The target is the heat shock protein Hsp20 from Desulfobulbaceae.

Target sequence: MDERSKRILLEKGMNRMARELGRRGINPMAGAWSVPTDIFETDQEFVVCLELAGVDPTAIQVIAEETRLTVSGERKYNFPAEVRRVHQLEIERGHFEKRISLPWPIDVAAAGTEFRQGFLVITMPKQRRRVTIPVSAG

Starting nanobody, numbered sequentially along the chain: QVQLQESGGGLVQPGGSLRLSCIASGRIFSIYRMGWFRQVPGKERTFVSGIDWSPNVLYYVNSVKGRFTISRDRAKNTVYLQMNSLKPEDTAVYYCAAVLRRTRKTYWGQGTQVTVSS

The predicted pose of the binder on its target:
Amino acid sequence: MDERSKRILLEKGMNRMARELGRRGINPMAGAWSVPTDIFETDQEFVVCLELAGVDPTAIQVIAEETRLTVSGERKYNFPAEVRRVHQLEIERGHFEKRISLPWPIDVAAAGTEFRQGFLVITMPKQRRRVTIPVSAG
Amino acid sequence: QVQLQESGGGLVQPGGSLRLSCIASGRIFSIYRMGWFRQVPGKERTFVSGIDWSPNVLYYVNSVKGRFTISRDRAKNTVYLQMNSLKPEDTAVYYCAAVLRRTRKTYWGQGTQVTVSS
């Protein structure tokens, strides 16, 4: 099969899938989907946990700033070949971008990430407030 | 066991640009983070920007966000700091740093001078 024929078949398959997703109110070309996210704060740090199952960790971008965290990427969905009918679609797909504002500045140099079992965990120590201890004559 | 070589410093006018480079050699497979610190004489060395290898995490302090961009070239084991809209307060010696995954030990380059003045 030549390359032109492969493109035509791919376009037809994509158009069929787009029509089926449209009937169910799902647009695979839509903007960012909402990533389920937990945000924890301890005395010493913030911990952000994002549910990103099925996302290639090498395609995730994190931008960490002193009071803001931005996580972006894409979760692709490879439909089964030769789908005749779709009975239910609930899993969100496509581009995601999660912007998180933090109430205290973090020590960005000490931040760390871990991606495990589909969860991205970002640990961000707080910037320490400098404490001046009064010195008394003794 | 990790050697770092910076380049790209120099003298520029306010509003100008410079691109710093840092080439890593030696036991580079142990590195998980590289980045840039800067130091003004008489003051402590401060963090500027960093980048993790996997996942791709970019770190910026507020004083440089929007003006500096950190990036890498995996094939050359090189990290870049593109510095735009430079200000006199950016004047410092810039040091490349690399952090090892297991030991958390930090290796430093020799530093490159950046001077921003009229």

All structures here are computed rather than measured, and each change in binding reflects how a structure prediction model rates that mutant's interface.

The first mutant is D52F in the nanobody's CDR2, where the aspartate only grazes target T113. It is expected to be a much weaker binder than the starting design. No reliable complex emerges, possibly because a rigid ring is too bulky for this spot.

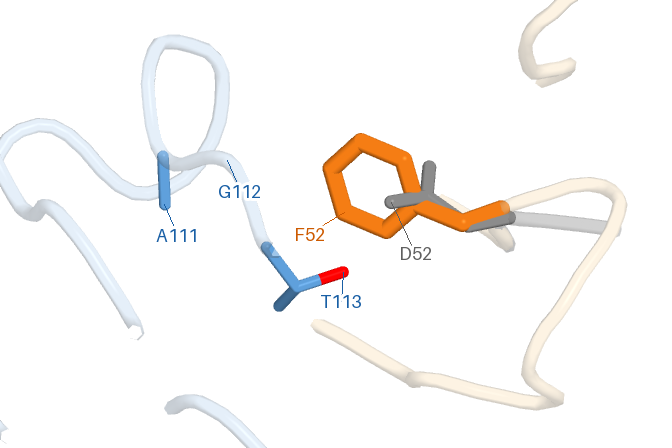
D52F laid onto the starting pose near target A111, G112 and T113, with the old side chain gray, the new one orange and target residues blue. The close-ups each come from a single predicted structure, whose polar contacts are dashed; the text follows the consensus of the predictions, so the two can differ.

Y59A, also in CDR2, removes a ring that rests against target A64, V108 and A111. Computed binding drops sharply, and the model cannot place the nanobody with confidence. Alanine is probably too short to cover that small hydrophobic patch.

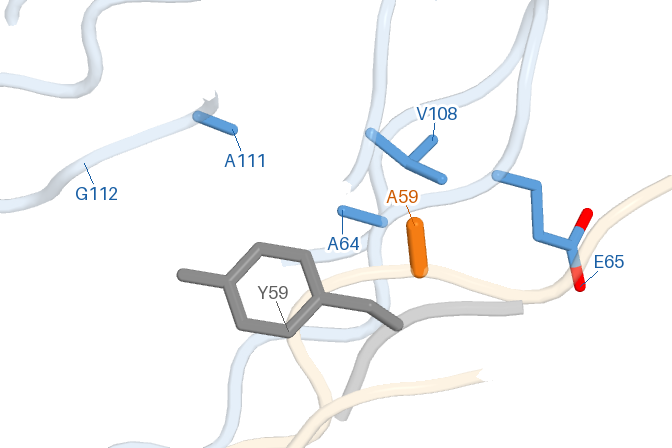
Y59A overlaid on the starting pose, with target A64, V108 and A111.

Y59M replaces the same tyrosine with a long, flexible side chain. This is predicted to improve binding, and the mutant becomes the best design so far. Methionine keeps only the V108 contact, so the contacts don't explain the gain, but they suggest that nonpolar reach is enough here even without a ring.

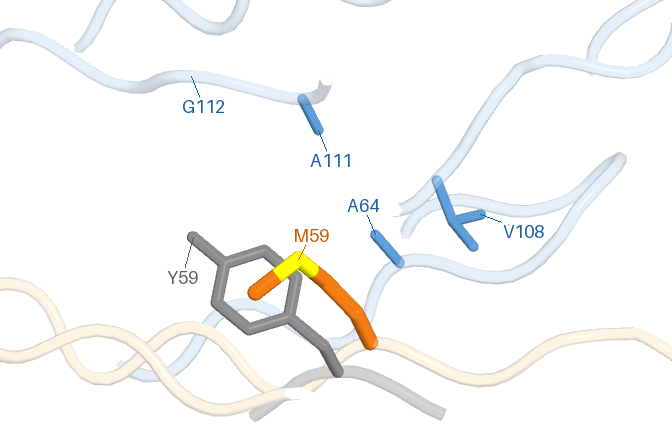
Y59M beside target A64, V108 and A111.

Next, with M59 in place, comes L58V. This CDR2 leucine lies against target I63, while its backbone hydrogen-bonds to the backbone of V62 and A64, along the edge of a target strand. Computed binding goes down. Valine keeps these contacts, but nanobody P55 loses touch with target I60, so the shorter, branched side chain may shift how the loop sits.

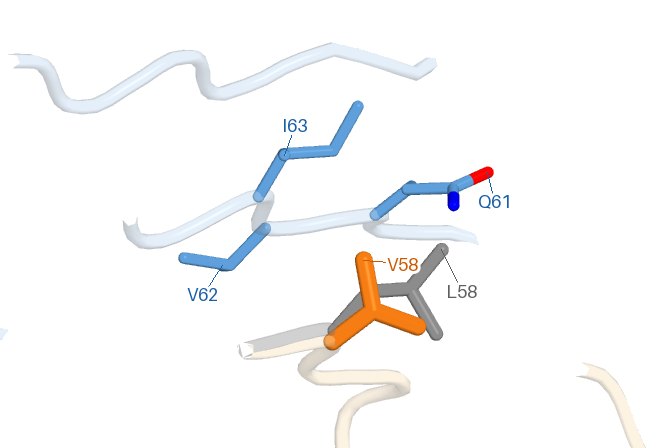
L58V with target Q61, V62 and I63.

D52E lengthens by one carbon an aspartate that now just brushes target A111. The mutant is expected to be a stronger binder, and it takes over as the best design so far, carrying E52 and M59. Glutamate touches target T113 only lightly. Extra reach may suit the acidic group, though so slight a contact is thin evidence.

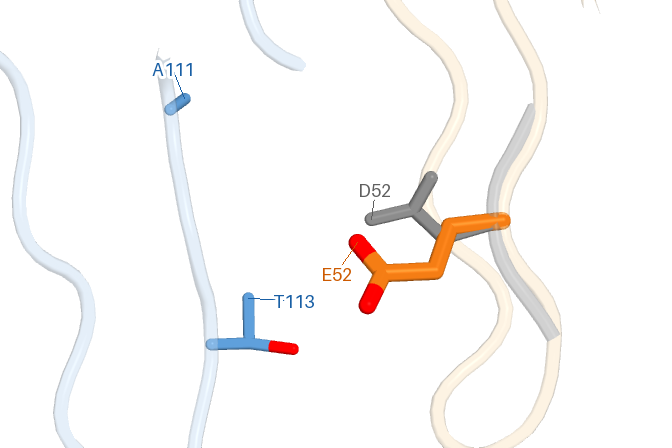
D52E near target A111 and T113.

V57N puts an amide in place of a CDR2 valine that packs against target V62. The mutation is predicted to be very damaging, leaving no dependable binding pose. A polar group would likely be poorly compensated for giving up water next to that hydrophobic side chain.

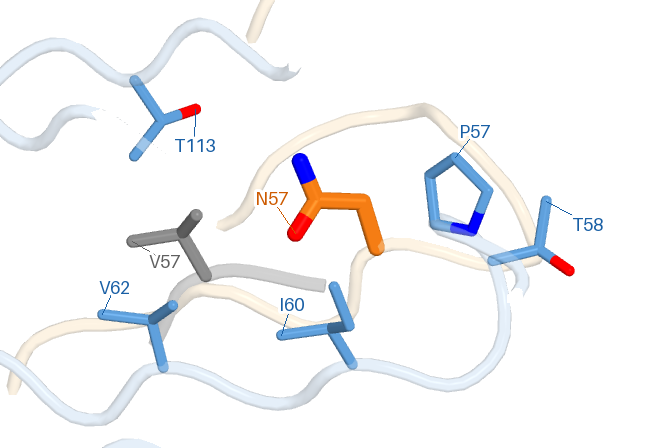
V57N overlaid on the earlier pose, with target I60, V62 and T113.

S54N changes a CDR2 serine that hardly reaches target T58. It is predicted to be harmless but brings no clear gain, so S54 stays. Asparagine skims P57 and T58 in a target helix, which suggests a peripheral position with room for either small polar residue.

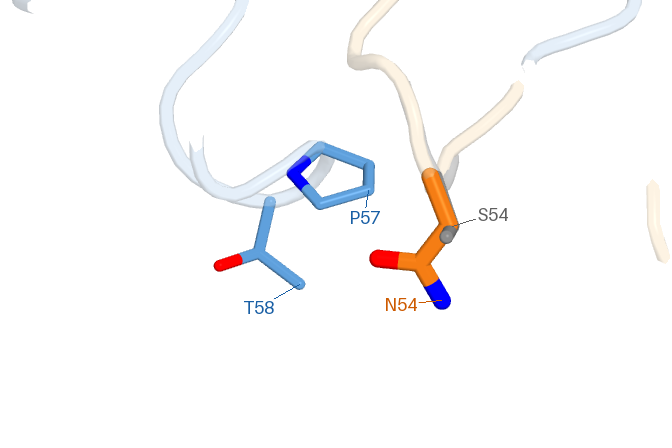
S54N next to target P57 and T58.

The next mutant combines R33H, S54W and P55Y. In CDR1, R33 hydrogen-bonds to the backbone of target A109 and A111; in CDR2, S54 grazes T58 and P55 sits against I60 and T113. Computed binding falls steeply, and the pose becomes uncertain. Histidine may not reach the target backbone, or two new aromatics may crowd the loop, but the effects can't be separated.

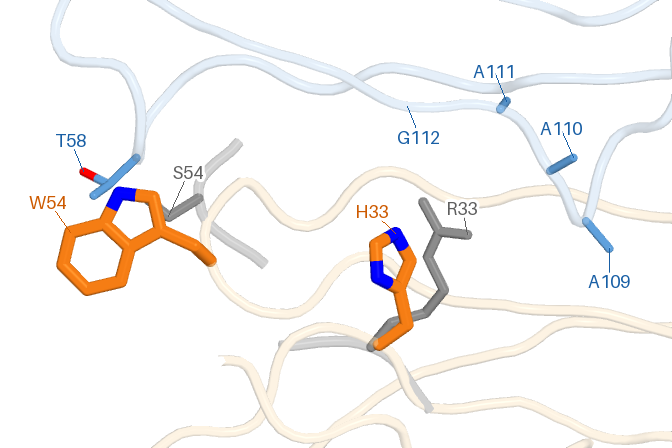
R33H and S54W overlaid on the earlier pose, with target T58, A109 and A111.

R33K swaps the arginine that binds the A109 and A111 backbone for another long, positive residue. This is predicted to be tolerated, with no real advantage, and R33 is retained. Lysine bonds only to A109. A long donor that reaches the carbonyls at the end of this target helix seems sufficient, even with one partner.

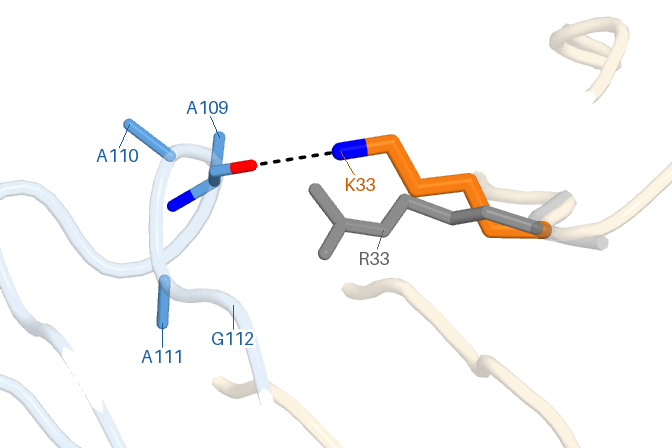
R33K facing target A109 and A111.

E52S, P55V and L58W come together, replacing the glutamate near target T113, the proline against I60 and T113, and the leucine on I63. The combination is predicted to be very harmful, and no trustworthy complex is found. Losing the acid, freeing the loop's backbone or adding a large indole could each contribute.

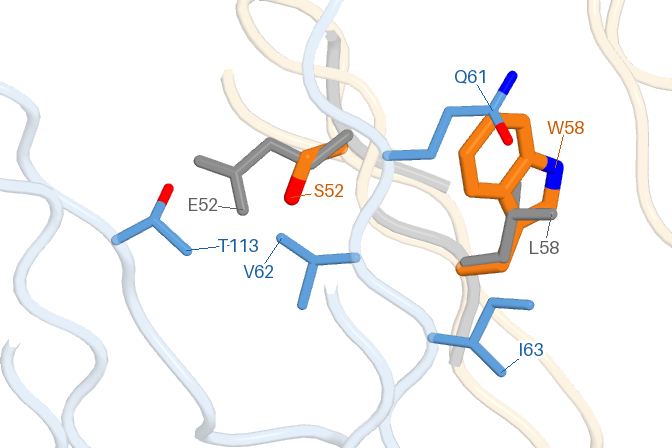
L58W and E52S with target Q61, I63 and T113.

E52R reverses the charge of the residue that lightly touches target T113. This mutant is expected to be a far weaker binder. R52 makes a hydrogen bond to the backbone of target A111, while nanobody R33 loses its own bond there. The two arginines probably compete and repel each other, whereas an acid at 52 could help steady R33. A new hydrogen bond is not necessarily a net gain.

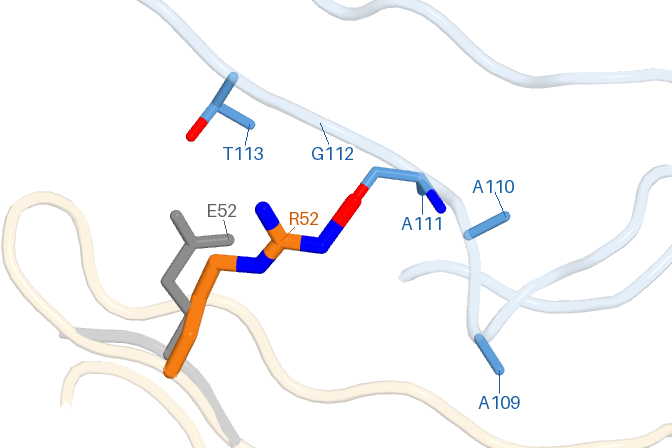
E52R beside target A109, A111 and T113.

L58F puts a ring where leucine packs on target I63 and pairs with the V62 and A64 backbone. Computed binding is essentially unchanged, so L58 remains. Phenylalanine preserves the pairing but leans on Q61 instead, and nanobody N56 gains hydrogen bonds to the backbone of target T58 and I60. The new contacts may simply offset the lost one.

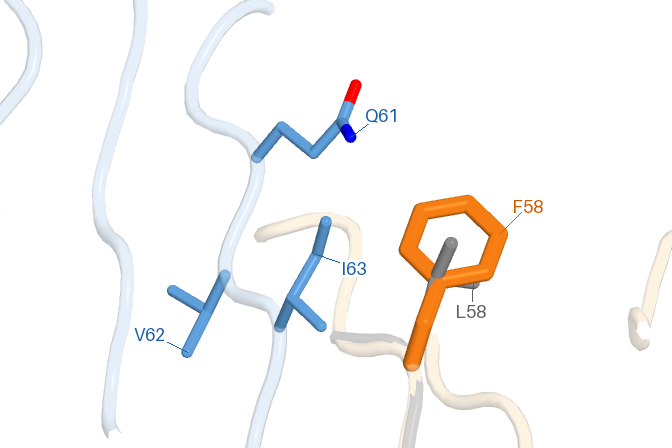
L58F along target Q61, V62 and I63.

Another mutant joins R33L, V57N and L58W, altering the residues that meet target A109 and A111, V62, and I63, respectively. It is predicted to impair binding severely, with no convincing pose. V57N did this alone and could account for the result, although leucine at 33 also cannot make arginine's side-chain hydrogen bonds.

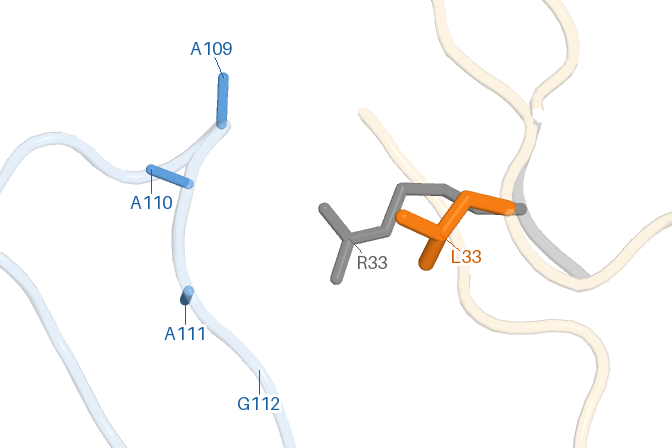
R33L overlaid on the earlier pose, with target A109, A110 and A111.

N56F changes a CDR2 asparagine whose backbone pairs with target I60 and V62. The prediction is for a weaker binder. The pairing survives and the ring packs against Q61, but nanobody P55 again loses target I60. A bulky residue may distort this turn, where asparagine's backbone flexibility could be useful.

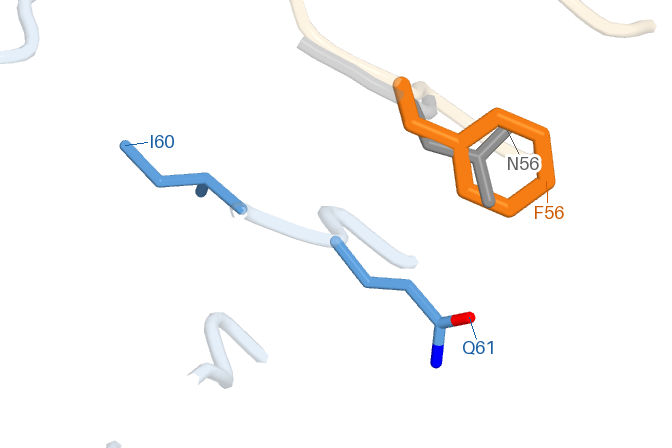
N56F with target I60 and Q61.

L58A trims the leucine on target I63 to a methyl group. Computed binding goes down a long way, and the model no longer settles on a pose. Alanine could still make the backbone bonds to V62 and A64, so the pairing probably needs side-chain support. That fits the series: leucine and phenylalanine do about equally well, valine less well and alanine worst.

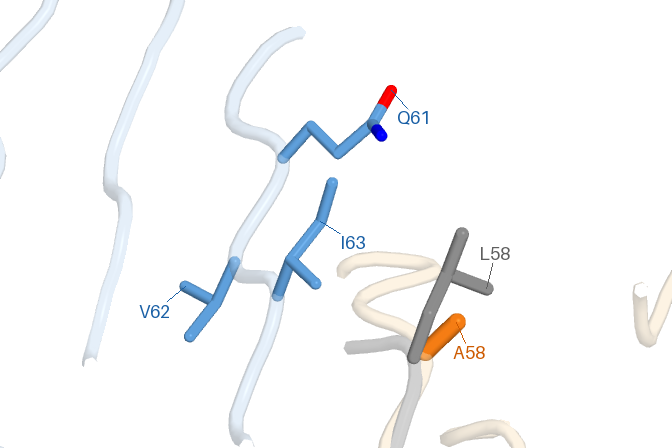
L58A overlaid on the earlier pose, with target Q61, V62 and I63.

S54N, P55L and M59Y are then made together, where serine grazes target T58, proline contacts I60 and T113, and methionine touches V108. The set is predicted to be advantageous and becomes the best design so far, with E52 carried along.

N54 stays marginal, L55 packs on target P57, and the restored Y59 covers A64, V108 and A111. Nanobody Y32 and E52 both gain hydrogen bonds to the T113 backbone, and E52 also packs against that residue, while N56 loses its backbone pairing with I60. Replacing proline may let the loop reseat, but no mutation can be credited alone. Since methionine earlier outdid tyrosine, the preference at 59 may depend on its neighbors.

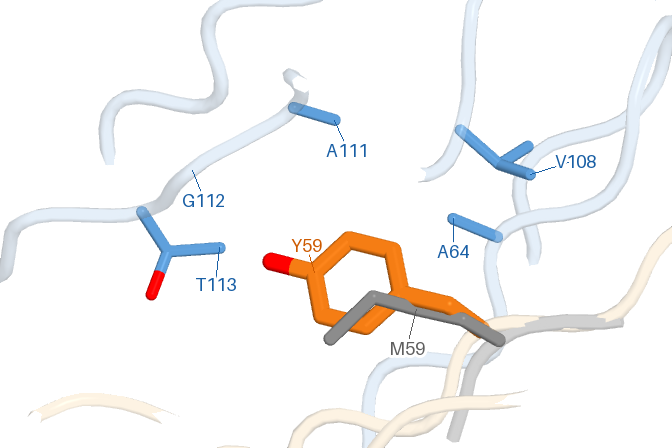
M59Y with target A64, V108 and A111.

On this new background, N54T replaces the asparagine that barely reaches target T58. Computed binding holds about level, and N54 is kept. Threonine makes no consistent target contact, again suggesting that this position contributes little directly.

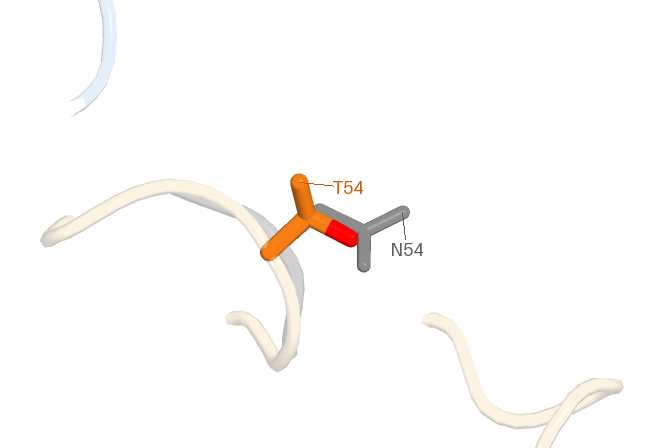
N54T, with no target residue close enough to be drawn.

Y32L, V57W and L58F are combined next. Y32 in CDR1 hydrogen-bonds to the target T113 backbone, V57 packs against V62 and T113, and L58 lies on I63. This mutant is expected to be a much weaker binder, and its placement is unreliable. L58F was tolerated on an earlier background, so the missing tyrosine hydroxyl and an oversized residue at 57 are likelier causes, though neither was tested alone.

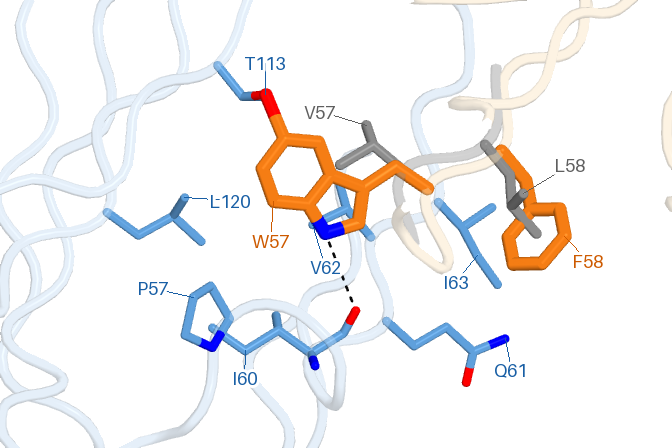
V57W and L58F with target V62, I63 and T113.

The best design overall differs from the start by D52E, S54N and P55L, with tyrosine back at 59. It is predicted to be a much stronger binder than the starting nanobody, and its modelled interface is confident.

Final sequence: QVQLQESGGGLVQPGGSLRLSCIASGRIFSIYRMGWFRQVPGKERTFVSGIEWNLNVLYYVNSVKGRFTISRDRAKNTVYLQMNSLKPEDTAVYYCAAVLRRTRKTYWGQGTQVTVSS

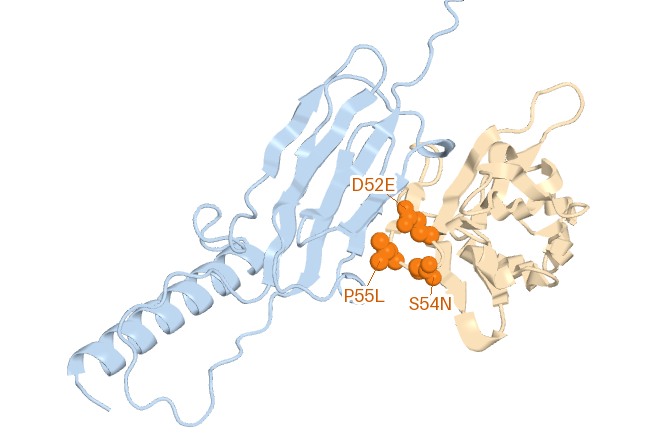
The final complex, with the target pale blue, the nanobody pale orange and side chains that differ from the start as orange spheres.

For this target, the predictions favor a binder that pairs its backbone with target V62 and A64, through nanobody N56, L58 and Y60, and supports that pairing with hydrophobic side chains. That means a compact nonpolar residue such as valine at 57, leucine or phenylalanine at 58, and tyrosine or methionine at 59 to reach target V108. Asparagine is preferred over phenylalanine at 56.

Beside that strand, they favor a long, positive donor at nanobody 33 for the backbone around target A109, and glutamate at 52, which joins Y32 in hydrogen-bonding to target T113. Leucine at 55 against target P57 is favored only as part of a combination, and 54 accepts serine, asparagine or threonine. The framework contributes contacts that were never varied: F47 on target V108 and A109, N62 on E66, and a salt bridge from K65 to E65.

The changes to avoid, by these predictions, are phenylalanine or arginine at 52, a bulky ring at 56, a polar residue such as asparagine at 57, and shortening the side chain at 58 or cutting 59 back to alanine.